Target, an addiction module component from Sphingomonas guangdongensis: MAMLENFDRNDLARVLRHLRDAAEERRALDHEEAGTGVTDPEWPHGGSYADRLRTSIESSRRAVSDQQVLAAWQMTTGEAGDPDADLLIAEIERRNLDL

Starting nanobody (VHH): QVQLVESGGGLVQAGGSLRLSCAVSGRSLSFFSSGWFRQAPGKEREFVATITSGDGTTLYADSVKGRFTISRDTAKNMVFLQMNSLKIEDTALYYCAVRYGRGVTGASDASQYKYWGQGTQVTVSS

A model of the two together, with the target as the first chain:
């Protein structure tokens, strides 16, 4: 897959924002499910908040194509401990991407 | 799931040579800088060699420089360590490892490596 033309630092920032938003929502979903003790698919607080978080996480992730994830990662050092690289590496692994 | 499997270890006389291989599966080696580490009984794991992704820059531990050569074949998804002029102190369990970092920064730091093989034993006898 060829590298995207004109992928720049603004594109990188947009990719990172979407993936960071998804990660924050994932943490909120984990907290919501742990804090309520819910292990049953039926939601004790009316059933919609956890589903809205799941939908929002998926939407944020779908806003960034596989090609954009790879292009963004290539603009980082790739070093473990770099927050931007770690975020992109986590998404590469979640999607099981290959070059 | 990325997996690394080392091979090529064995028993060799001092002054001899061995070639270690590392087969990488589950993801293209072109994602990774690769490294070799080793651990002798009772000692801490130590860095041996790295080859960076992309440009193929190499870095070696001082103890092996001039004797060992790291290389890769990205088409076969393999990393190699050619070990010449082997010494008794080279006896160790040799590990292949890969990391996402593209430069030599942190290449000797084992914590930078995300995927590891289970190791291949090299034993050098007098």
């Amino acid at each position: 897959m060829a590298m995207l033309e004109n992928f720049d630092r603004n594109d990188l920032a947009r990719v990172l924002r979407h993936l960071r938003d998804a990660a924050e929502e994932r943490r909120a979903l984990d907290h919501e499910e742990a804090g309520t003790g819910v292990t049953d698919p039926e939601w004790p607080h009316g059933g919609s908040y956890a589903d809205r978080l799941r939908t929002s996480i998926e939407s944020s992730r779908r806003a960034v194509s596989d090609q954009q994830v790879l292009a963004a990662w290539q603009m980082t050092t790739g070093e473990a401990g770099d927050p931007d690289a770690d975020l992109l590496i986590a998404e590469i692994e979640r999607r099981n991407l290959d070059l | 799931q990325v997996q690394l499997v080392e091979s090529g270890g064995g028993l060799v006389q001092a002054g001899g040579s061995l070639r270690l291989s590392c087969a990488v599966s589950g993801r293209s080696l072109s994602f990774f800088s690769s490294g070799w580490f080793r651990q002798a009984p009772g000692k801490e794991r130590e860095f041996v060699a790295t080859i960076t992704s992309g440009d193929g820059t190499t870095l070696y531990a001082d103890s092996v420089k001039g004797r060992f050569t790291i290389s890769r074949d990205t088409a076969k998804n393999m990393v190699f360590l050619q070990m010449n002029s082997l010494k008794i102190e080279d006896t160790a369990l040799y590990y292949c490892a890969v990391r996402y970092g593209r430069g030599v920064t942190g290449a000797s730091d084992a914590s930078q490596y995300k995927y590891w093989g289970q190791g291949t034993q090299v034993t050098v006898s007098s």

The site on the target combines helical residues (Trp73 to Met75, Ile89, Ile92 and Glu93) with two loop stretches, Thr76 to Ala80 and Asn96 to Leu99. The nanobody meets it with its CDR1 and CDR3 loops. Numbering runs sequentially along each chain, without an antibody scheme.

All structures and binding effects here come from prediction, not from experiments. Each step makes replacements in the baseline, the best nanobody so far.

## Step 1: positions 26 and 31

What comes of leucine in place of both Gly26 and Phe31 in CDR1? Gly26 grazes the target's Asn96, while Phe31 rests against its Leu70, Trp73, Ile92 and Leu97 to Leu99.

Result: The variant is predicted to bind far worse, with no reliable pose. Leucine may crowd position 26 or fit the greasy patch less well than phenylalanine.

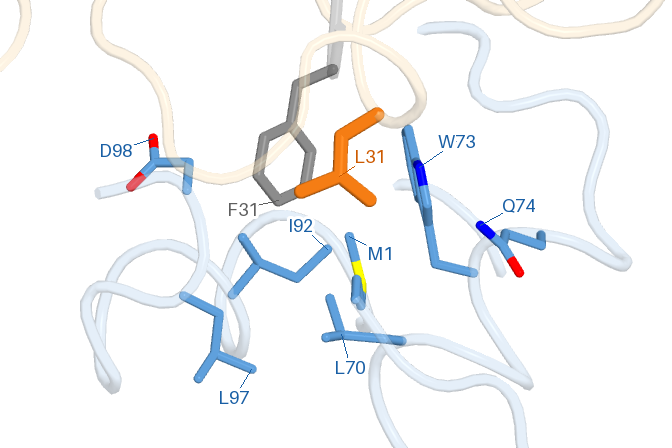
Leucine in place of Phe31 near the target's Leu70, Trp73 and Ile92, with the old side chain gray, the new one orange and target residues blue. Only one of the repeated predictions is pictured each time, with dashes for its possible hydrogen bonds; the text counts only contacts that most of the models share.

## Step 2: polar residues in CDR1

How about arginine in place of Gly26 and asparagine in place of Phe31, at the same edge and hydrophobic patch?

Result: Predicted binding is far worse. Arg26 reaches the target's Asn96, Asp98 and Leu99, but Asn31 keeps only Trp73, and the nanobody's Ser28, Thr105 and Gln112 lose contacts. A small polar residue probably covers the patch poorly.

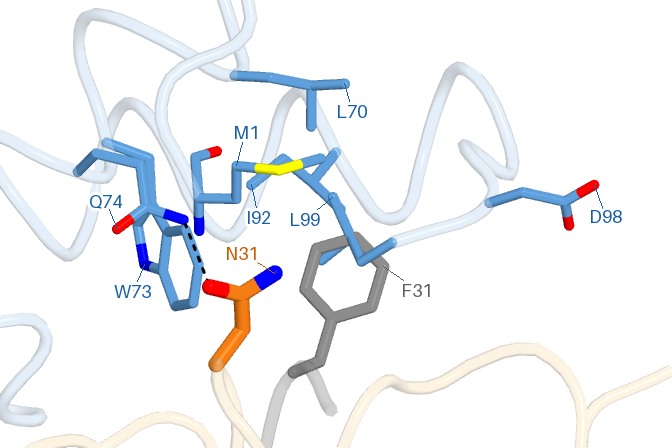
Asparagine in place of Phe31, with the target's Trp73, Ile92 and Leu99.

## Step 3: positions 52 and 105

Does it matter if serine goes in place of both Thr52 and Thr105? Thr52, in CDR2, has no lasting target contact; Thr105, in CDR3, leans on the target's Glu79.

Result: The design is predicted to bind about the same, and the baseline stays. Ser52 remains off the interface, Ser105 only brushes Glu79, and some contacts elsewhere fade. Neither threonine's methyl group seems essential.

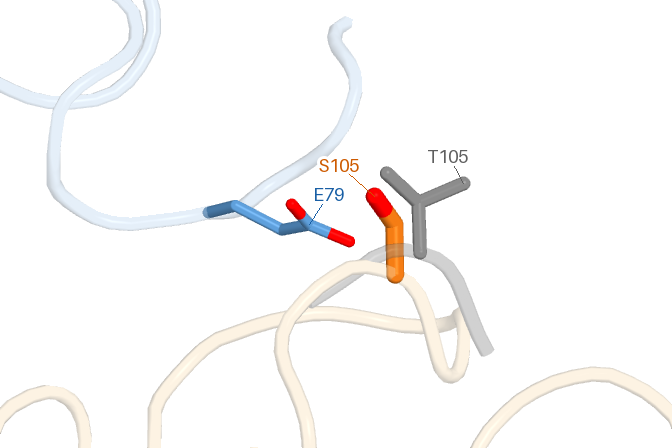
Serine in place of Thr105 beside the target's Glu79.

## Step 4: positions 101 and 105

What about leucine in place of Gly101 and valine in place of Thr105? In CDR3, Gly101 hydrogen-bonds backbone to backbone with the target's Gly78, and Thr105 touches its Glu79.

Result: This pair is predicted to bind far worse and finds no dependable pose. Such close backbone pairing may leave no room for a side chain at 101, though valine could contribute too.

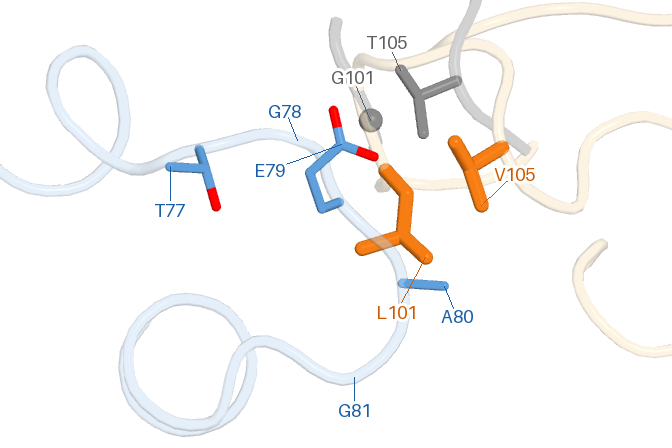
Leucine in place of Gly101 and valine in place of Thr105, near the target's Gly78 and Glu79.

## Step 5: positions 100 and 101

What follows from phenylalanine in place of Tyr100 and aspartate in place of Gly101? Tyr100 lies against the target's Trp73 and Ile89 and hydrogen-bonds to its Glu93, while Gly101 pairs with its Gly78.

Result: Modelled binding is far worse, and the pose is uncertain. Phenylalanine lacks tyrosine's hydroxyl, and aspartate brings negative charge to an acidic site; either could be responsible.

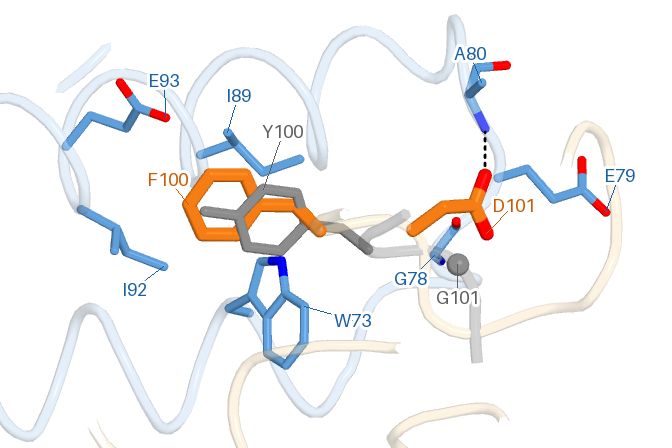
Phenylalanine in place of Tyr100 and aspartate in place of Gly101, with the target's Trp73, Gly78 and Glu93.

## Step 6: positions 28 and 31

How does CDR1 respond to histidine in place of Ser28 and tryptophan in place of Phe31? Ser28 bonds through its backbone to the target's Asp98, and Phe31 covers the patch around its Trp73.

Result: The design is predicted to bind better and becomes the baseline. Trp31 keeps most of the packing and adds a hydrogen bond to Asp98, which His28 only skims. The nanobody's Arg27 loses its links to the target's Glu93 and Asn96. A large ring that also donates a hydrogen bond plausibly suits this mixed surface, but the two replacements cannot be separated.

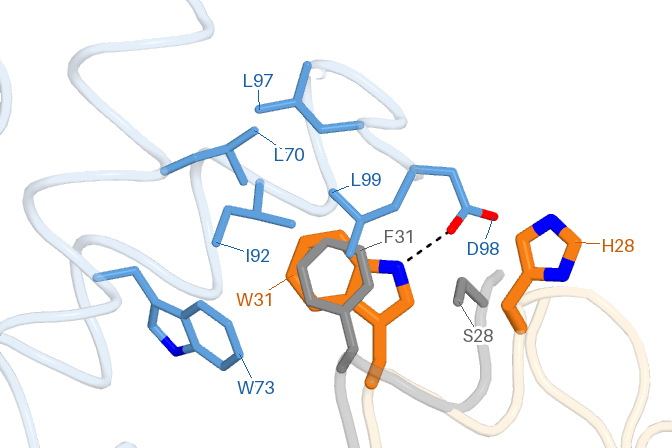
Tryptophan in place of Phe31 and histidine in place of Ser28, by the target's Trp73, Asp98 and Leu99.

## Step 7: positions 100 and 111

What happens with tryptophan in place of Tyr100 and tyrosine in place of Ser111 in CDR3? Tyr100 contacts the target's Trp73, Ile89 and Glu93; Ser111 hardly reaches its Ala80.

Result: The variant is expected to bind far worse. Trp100 adds packing with the target's Ile92 but loses the hydrogen bond to Glu93, and Tyr111 stays marginal. That bond may matter more than added bulk.

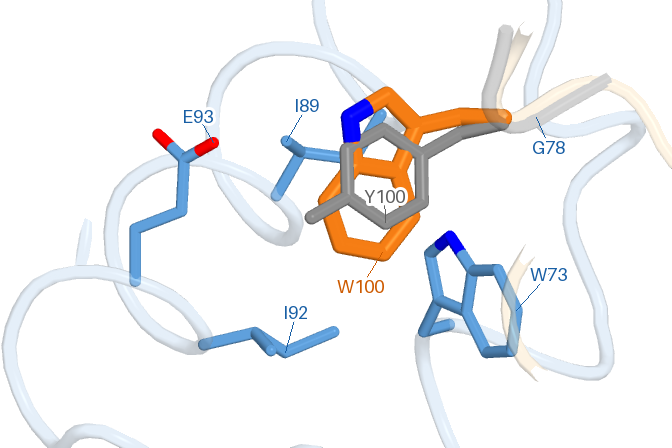
Tryptophan in place of Tyr100 among the target's Trp73, Ile89, Ile92 and Glu93.

## Step 8: positions 27 and 115

What is the effect of serine in place of Arg27 and lysine in place of Tyr115? Arg27, in CDR1, hydrogen-bonds to the backbone of the target's Leu97, and Tyr115, in CDR3, to its Glu93.

Result: Binding is predicted to be far worse, with no settled pose. Serine is probably too short for arginine's role, and lysine's charge may not substitute for a well-placed hydroxyl.

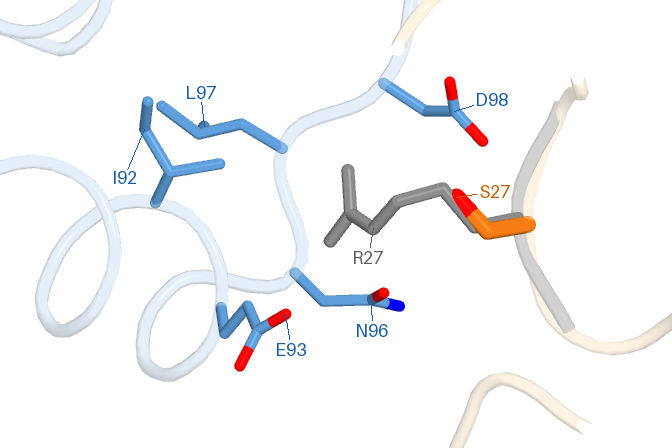
Serine in place of Arg27, overlaid near the target's Glu93, Asn96 and Leu97.

## Step 9: positions 28 and 100

How does the nanobody fare with threonine in place of His28 and methionine in place of Tyr100? His28 skims the target's Asp98, while Tyr100 packs by its Trp73 and bonds to its Glu93.

Result: It is predicted to bind far worse, and no convincing pose emerges. Methionine has neither ring nor hydroxyl, a likely cost, though threonine may share the blame.

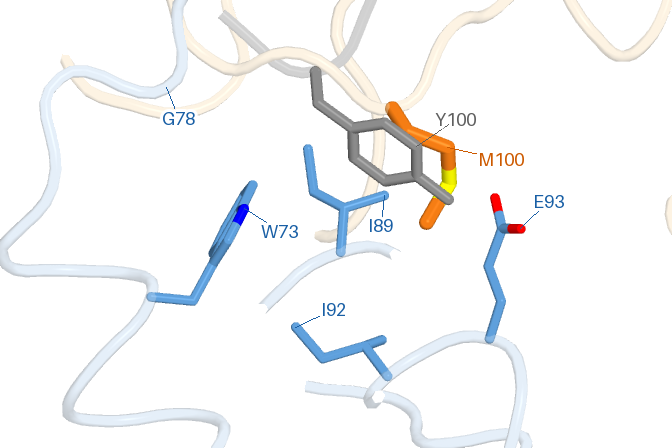
Methionine in place of Tyr100, with the target's Trp73, Ile89 and Glu93.

## Step 10: positions 102 and 115

What about serine in place of Arg102 and isoleucine in place of Tyr115? Arg102, in CDR3, hydrogen-bonds to the target's backbone at Trp73, Gln74, Thr76 and Thr77. Tyr115 bonds to its Glu93.

Result: The prediction is for far worse binding, without a trustworthy pose. Arginine can cap the exposed carbonyls at a helix end, which serine is unlikely to span, and isoleucine has no hydrogen-bonding side chain.

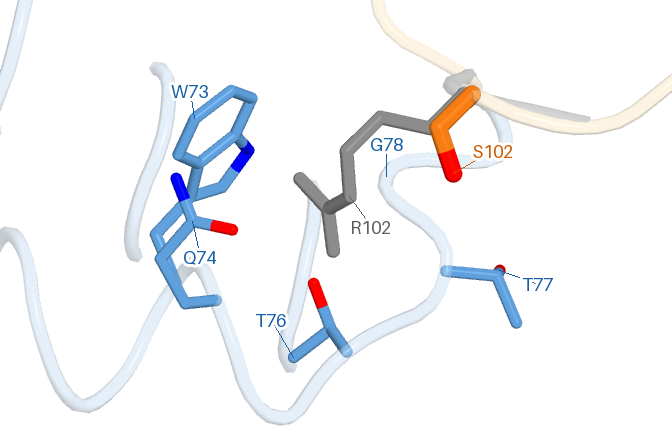
Serine in place of Arg102, overlaid by the target's Trp73, Gln74 and Thr76.

## Step 11: positions 27 and 112

What do tyrosine in place of Arg27 and leucine in place of Gln112 bring? Arg27 bonds to the target's backbone at Leu97, and Gln112, in CDR3, does so at Ala80.

Result: Together they are predicted to bind far worse and leave the pose unresolved. Losing a positive charge and a polar amide may weaken both edges of the interface.

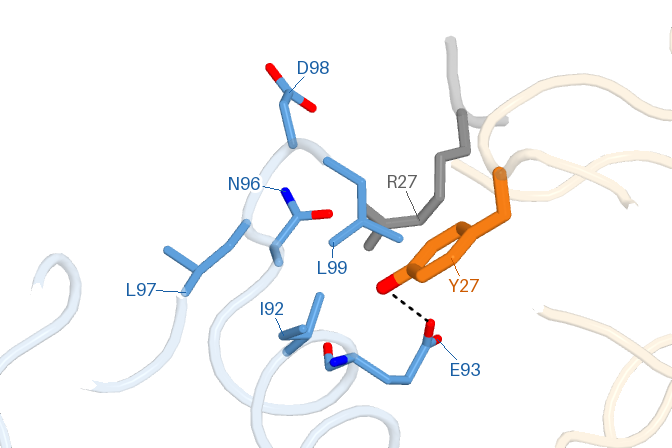
Tyrosine in place of Arg27 near the target's Glu93, Leu97 and Asp98.

## Step 12: positions 52 and 105

What changes with glycine in place of Thr52, which lies off the interface, and arginine in place of Thr105, which touches the target's Glu79?

Result: Computed binding is far worse. Arg105 lies against Glu79 without a salt bridge. The nanobody's Gly101 loses its bond to the target's Gly78, and Arg102's backbone switches from the target's Thr77 to Gly78. This shift may be the cost, or glycine may loosen CDR2.

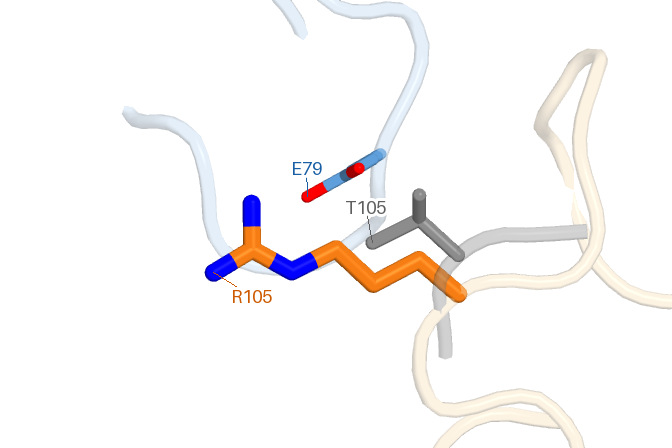
Arginine in place of Thr105 beside the target's Glu79.

## Step 13: positions 30 and 31

How about glutamate in place of Ser30 and methionine in place of Trp31? Ser30, in CDR1, has no consistent contact, while Trp31 covers the target's hydrophobic patch and bonds to its Asp98.

Result: This variant is predicted to bind better and is the new baseline. Met31 touches only the target's Trp73, Asp98 and Leu99, and Glu30 just brushes Leu99. The nanobody's Arg27, however, regains its Glu93 salt bridge and Asn96 hydrogen bond, and now lies against Asp98. Flexible methionine may let the loop settle, though Glu30 could also play a part.

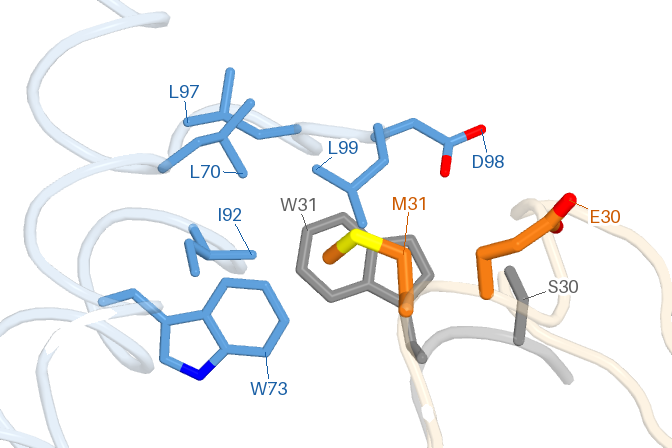
Methionine in place of Trp31 and glutamate in place of Ser30, with the target's Trp73, Asp98 and Leu99.

## Step 14: positions 28 and 31

What follows from serine in place of His28 and phenylalanine in place of Met31? His28 now hydrogen-bonds to the target's Asp98 and Leu99 backbone, and Met31 rests on both residues and Trp73.

Result: The design is predicted to bind far worse, with no reliable pose. It differs from the starting nanobody only by Glu30, so that glutamate appears to offer no benefit alone and may depend on its neighbors.

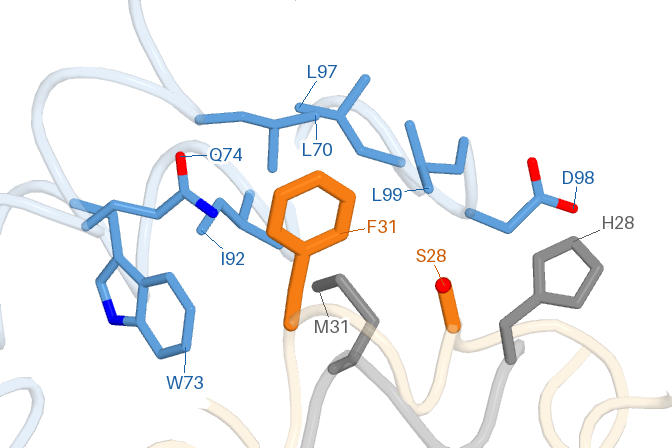
Phenylalanine in place of Met31 and serine in place of His28, near the target's Trp73, Asp98 and Leu99.

## Step 15: the same two positions

What of threonine in place of His28 and asparagine in place of Met31, both facing the target's Asp98 and Leu99?

Result: Far worse binding is predicted, and the pose is unclear. Threonine probably lacks histidine's reach, and asparagine, as in step 2, seems ill suited to a greasy surface.

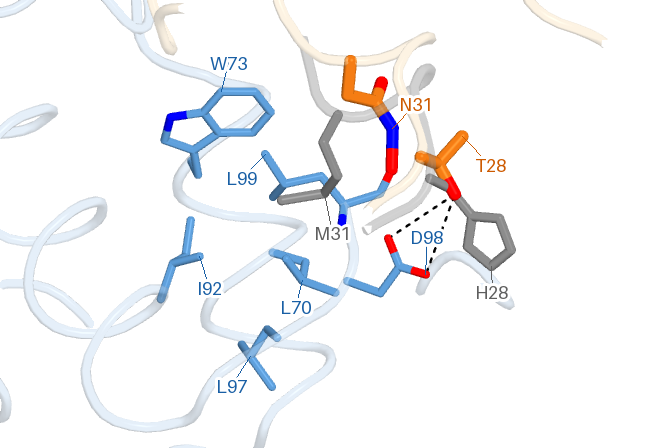
Asparagine in place of Met31 and threonine in place of His28, by the target's Trp73, Asp98 and Leu99.

## Step 16: positions 27 and 100

What results from histidine in place of Arg27 and asparagine in place of Tyr100? Both old residues engage the target's Glu93; Arg27 also holds its Asn96 to Asp98, and Tyr100 its Trp73, Ile89 and Ile92.

Result: The variant is modelled to bind far worse, with no dependable pose. Histidine is shorter and mostly uncharged, and asparagine offers little packing, so both loops probably lose their hold on Glu93.

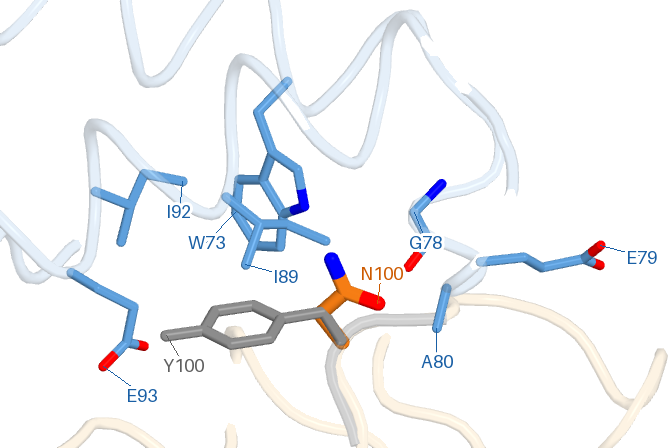
Asparagine in place of Tyr100, overlaid among the target's Trp73, Ile89 and Glu93.

## Step 17: positions 102 and 105

How does CDR3 take leucine in place of Arg102 and glutamate in place of Thr105? Arg102 grips the target's backbone around Gln74, and Thr105 touches its Glu79.

Result: The nanobody is predicted to bind far worse, in a different pose. Leu102 lands on the target's Val38, Asp40 and Tyr49, while Glu105 makes no lasting contact. Leucine cannot cap carbonyls, and glutamate may be repelled by Glu79.

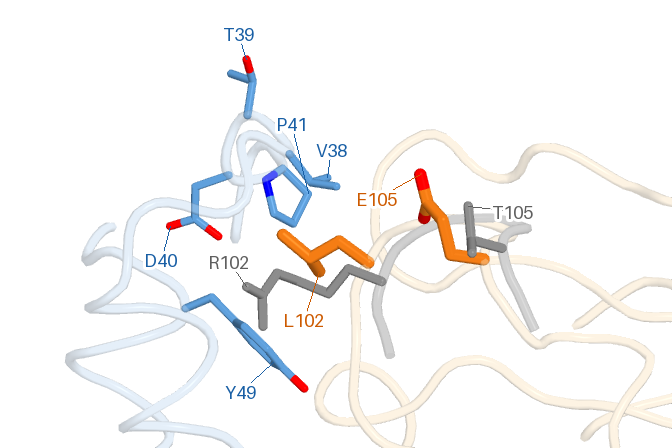
Leucine in place of Arg102 and glutamate in place of Thr105, overlaid with the target's Val38, Asp40 and Tyr49.

## Step 18: positions 100 and 101

What about methionine in place of Tyr100, which bonds to the target's Glu93, and proline in place of Gly101, which pairs with its Gly78?

Result: Predicted binding is far worse, with no credible pose. Proline restricts the backbone and lacks an amide hydrogen, which may disrupt the pairing, while methionine gives up the hydroxyl.

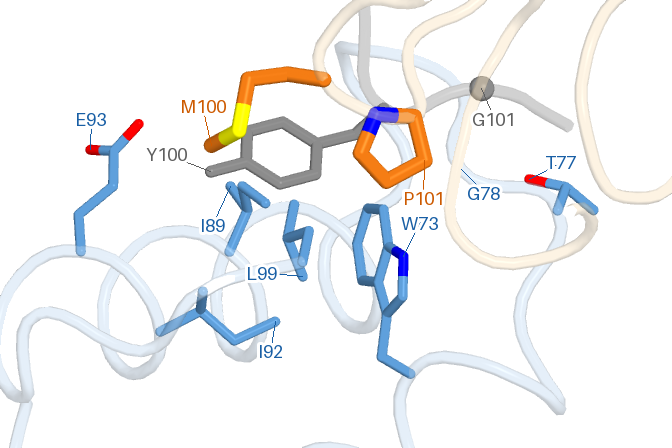
Methionine in place of Tyr100 and proline in place of Gly101, with the target's Trp73, Gly78 and Glu93.

## Step 19: positions 28 and 102

What comes of tyrosine in place of His28 and serine in place of Arg102? His28 holds the target's Asp98 and Leu99, and Arg102 its backbone at Trp73, Gln74, Thr76 and Thr77.

Result: This design is expected to bind far worse and has no settled pose. Losing arginine's hydrogen bonds is a likely cause, as in steps 10 and 17, though tyrosine may also fit poorly.

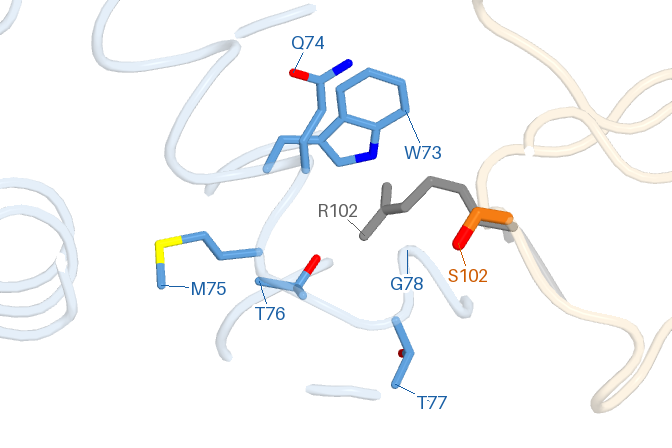
Serine in place of Arg102, overlaid by the target's Trp73, Gln74 and Thr76.

## What the target wants

The best design comes from step 13 and carries His28, Glu30 and Met31. It is predicted to bind better than the start, with moderate confidence in its interface.

Final nanobody: QVQLVESGGGLVQAGGSLRLSCAVSGRHLEMFSSGWFRQAPGKEREFVATITSGDGTTLYADSVKGRFTISRDTAKNMVFLQMNSLKIEDTALYYCAVRYGRGVTGASDASQYKYWGQGTQVTVSS

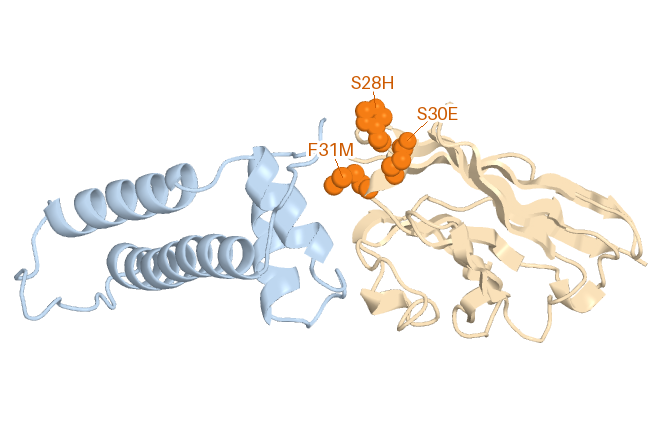
The final complex, with the target pale blue, the nanobody pale orange and side chains that differ from the start as orange spheres.

Because replacements come in pairs, preferences at single positions are inferences. In CDR1, the predictions favor arginine at 27 for the target's Glu93 and Asn96, histidine at 28 for its Asp98, and a sizeable hydrophobic residue at 31 against its Trp73 and Leu99, ideally methionine alongside Glu30.

In CDR3, they favor tyrosine at 100 for both packing and hydrogen bonding, glycine at 101 for backbone pairing, and arginine at 102 for the helix end. Gln112 and Tyr115 supply further hydrogen bonds worth keeping, and position 105 suits threonine or serine.

The predictions argue against asparagine at 31, a side chain at 101, charge at 105, and giving up either arginine or the hydroxyl of Tyr100.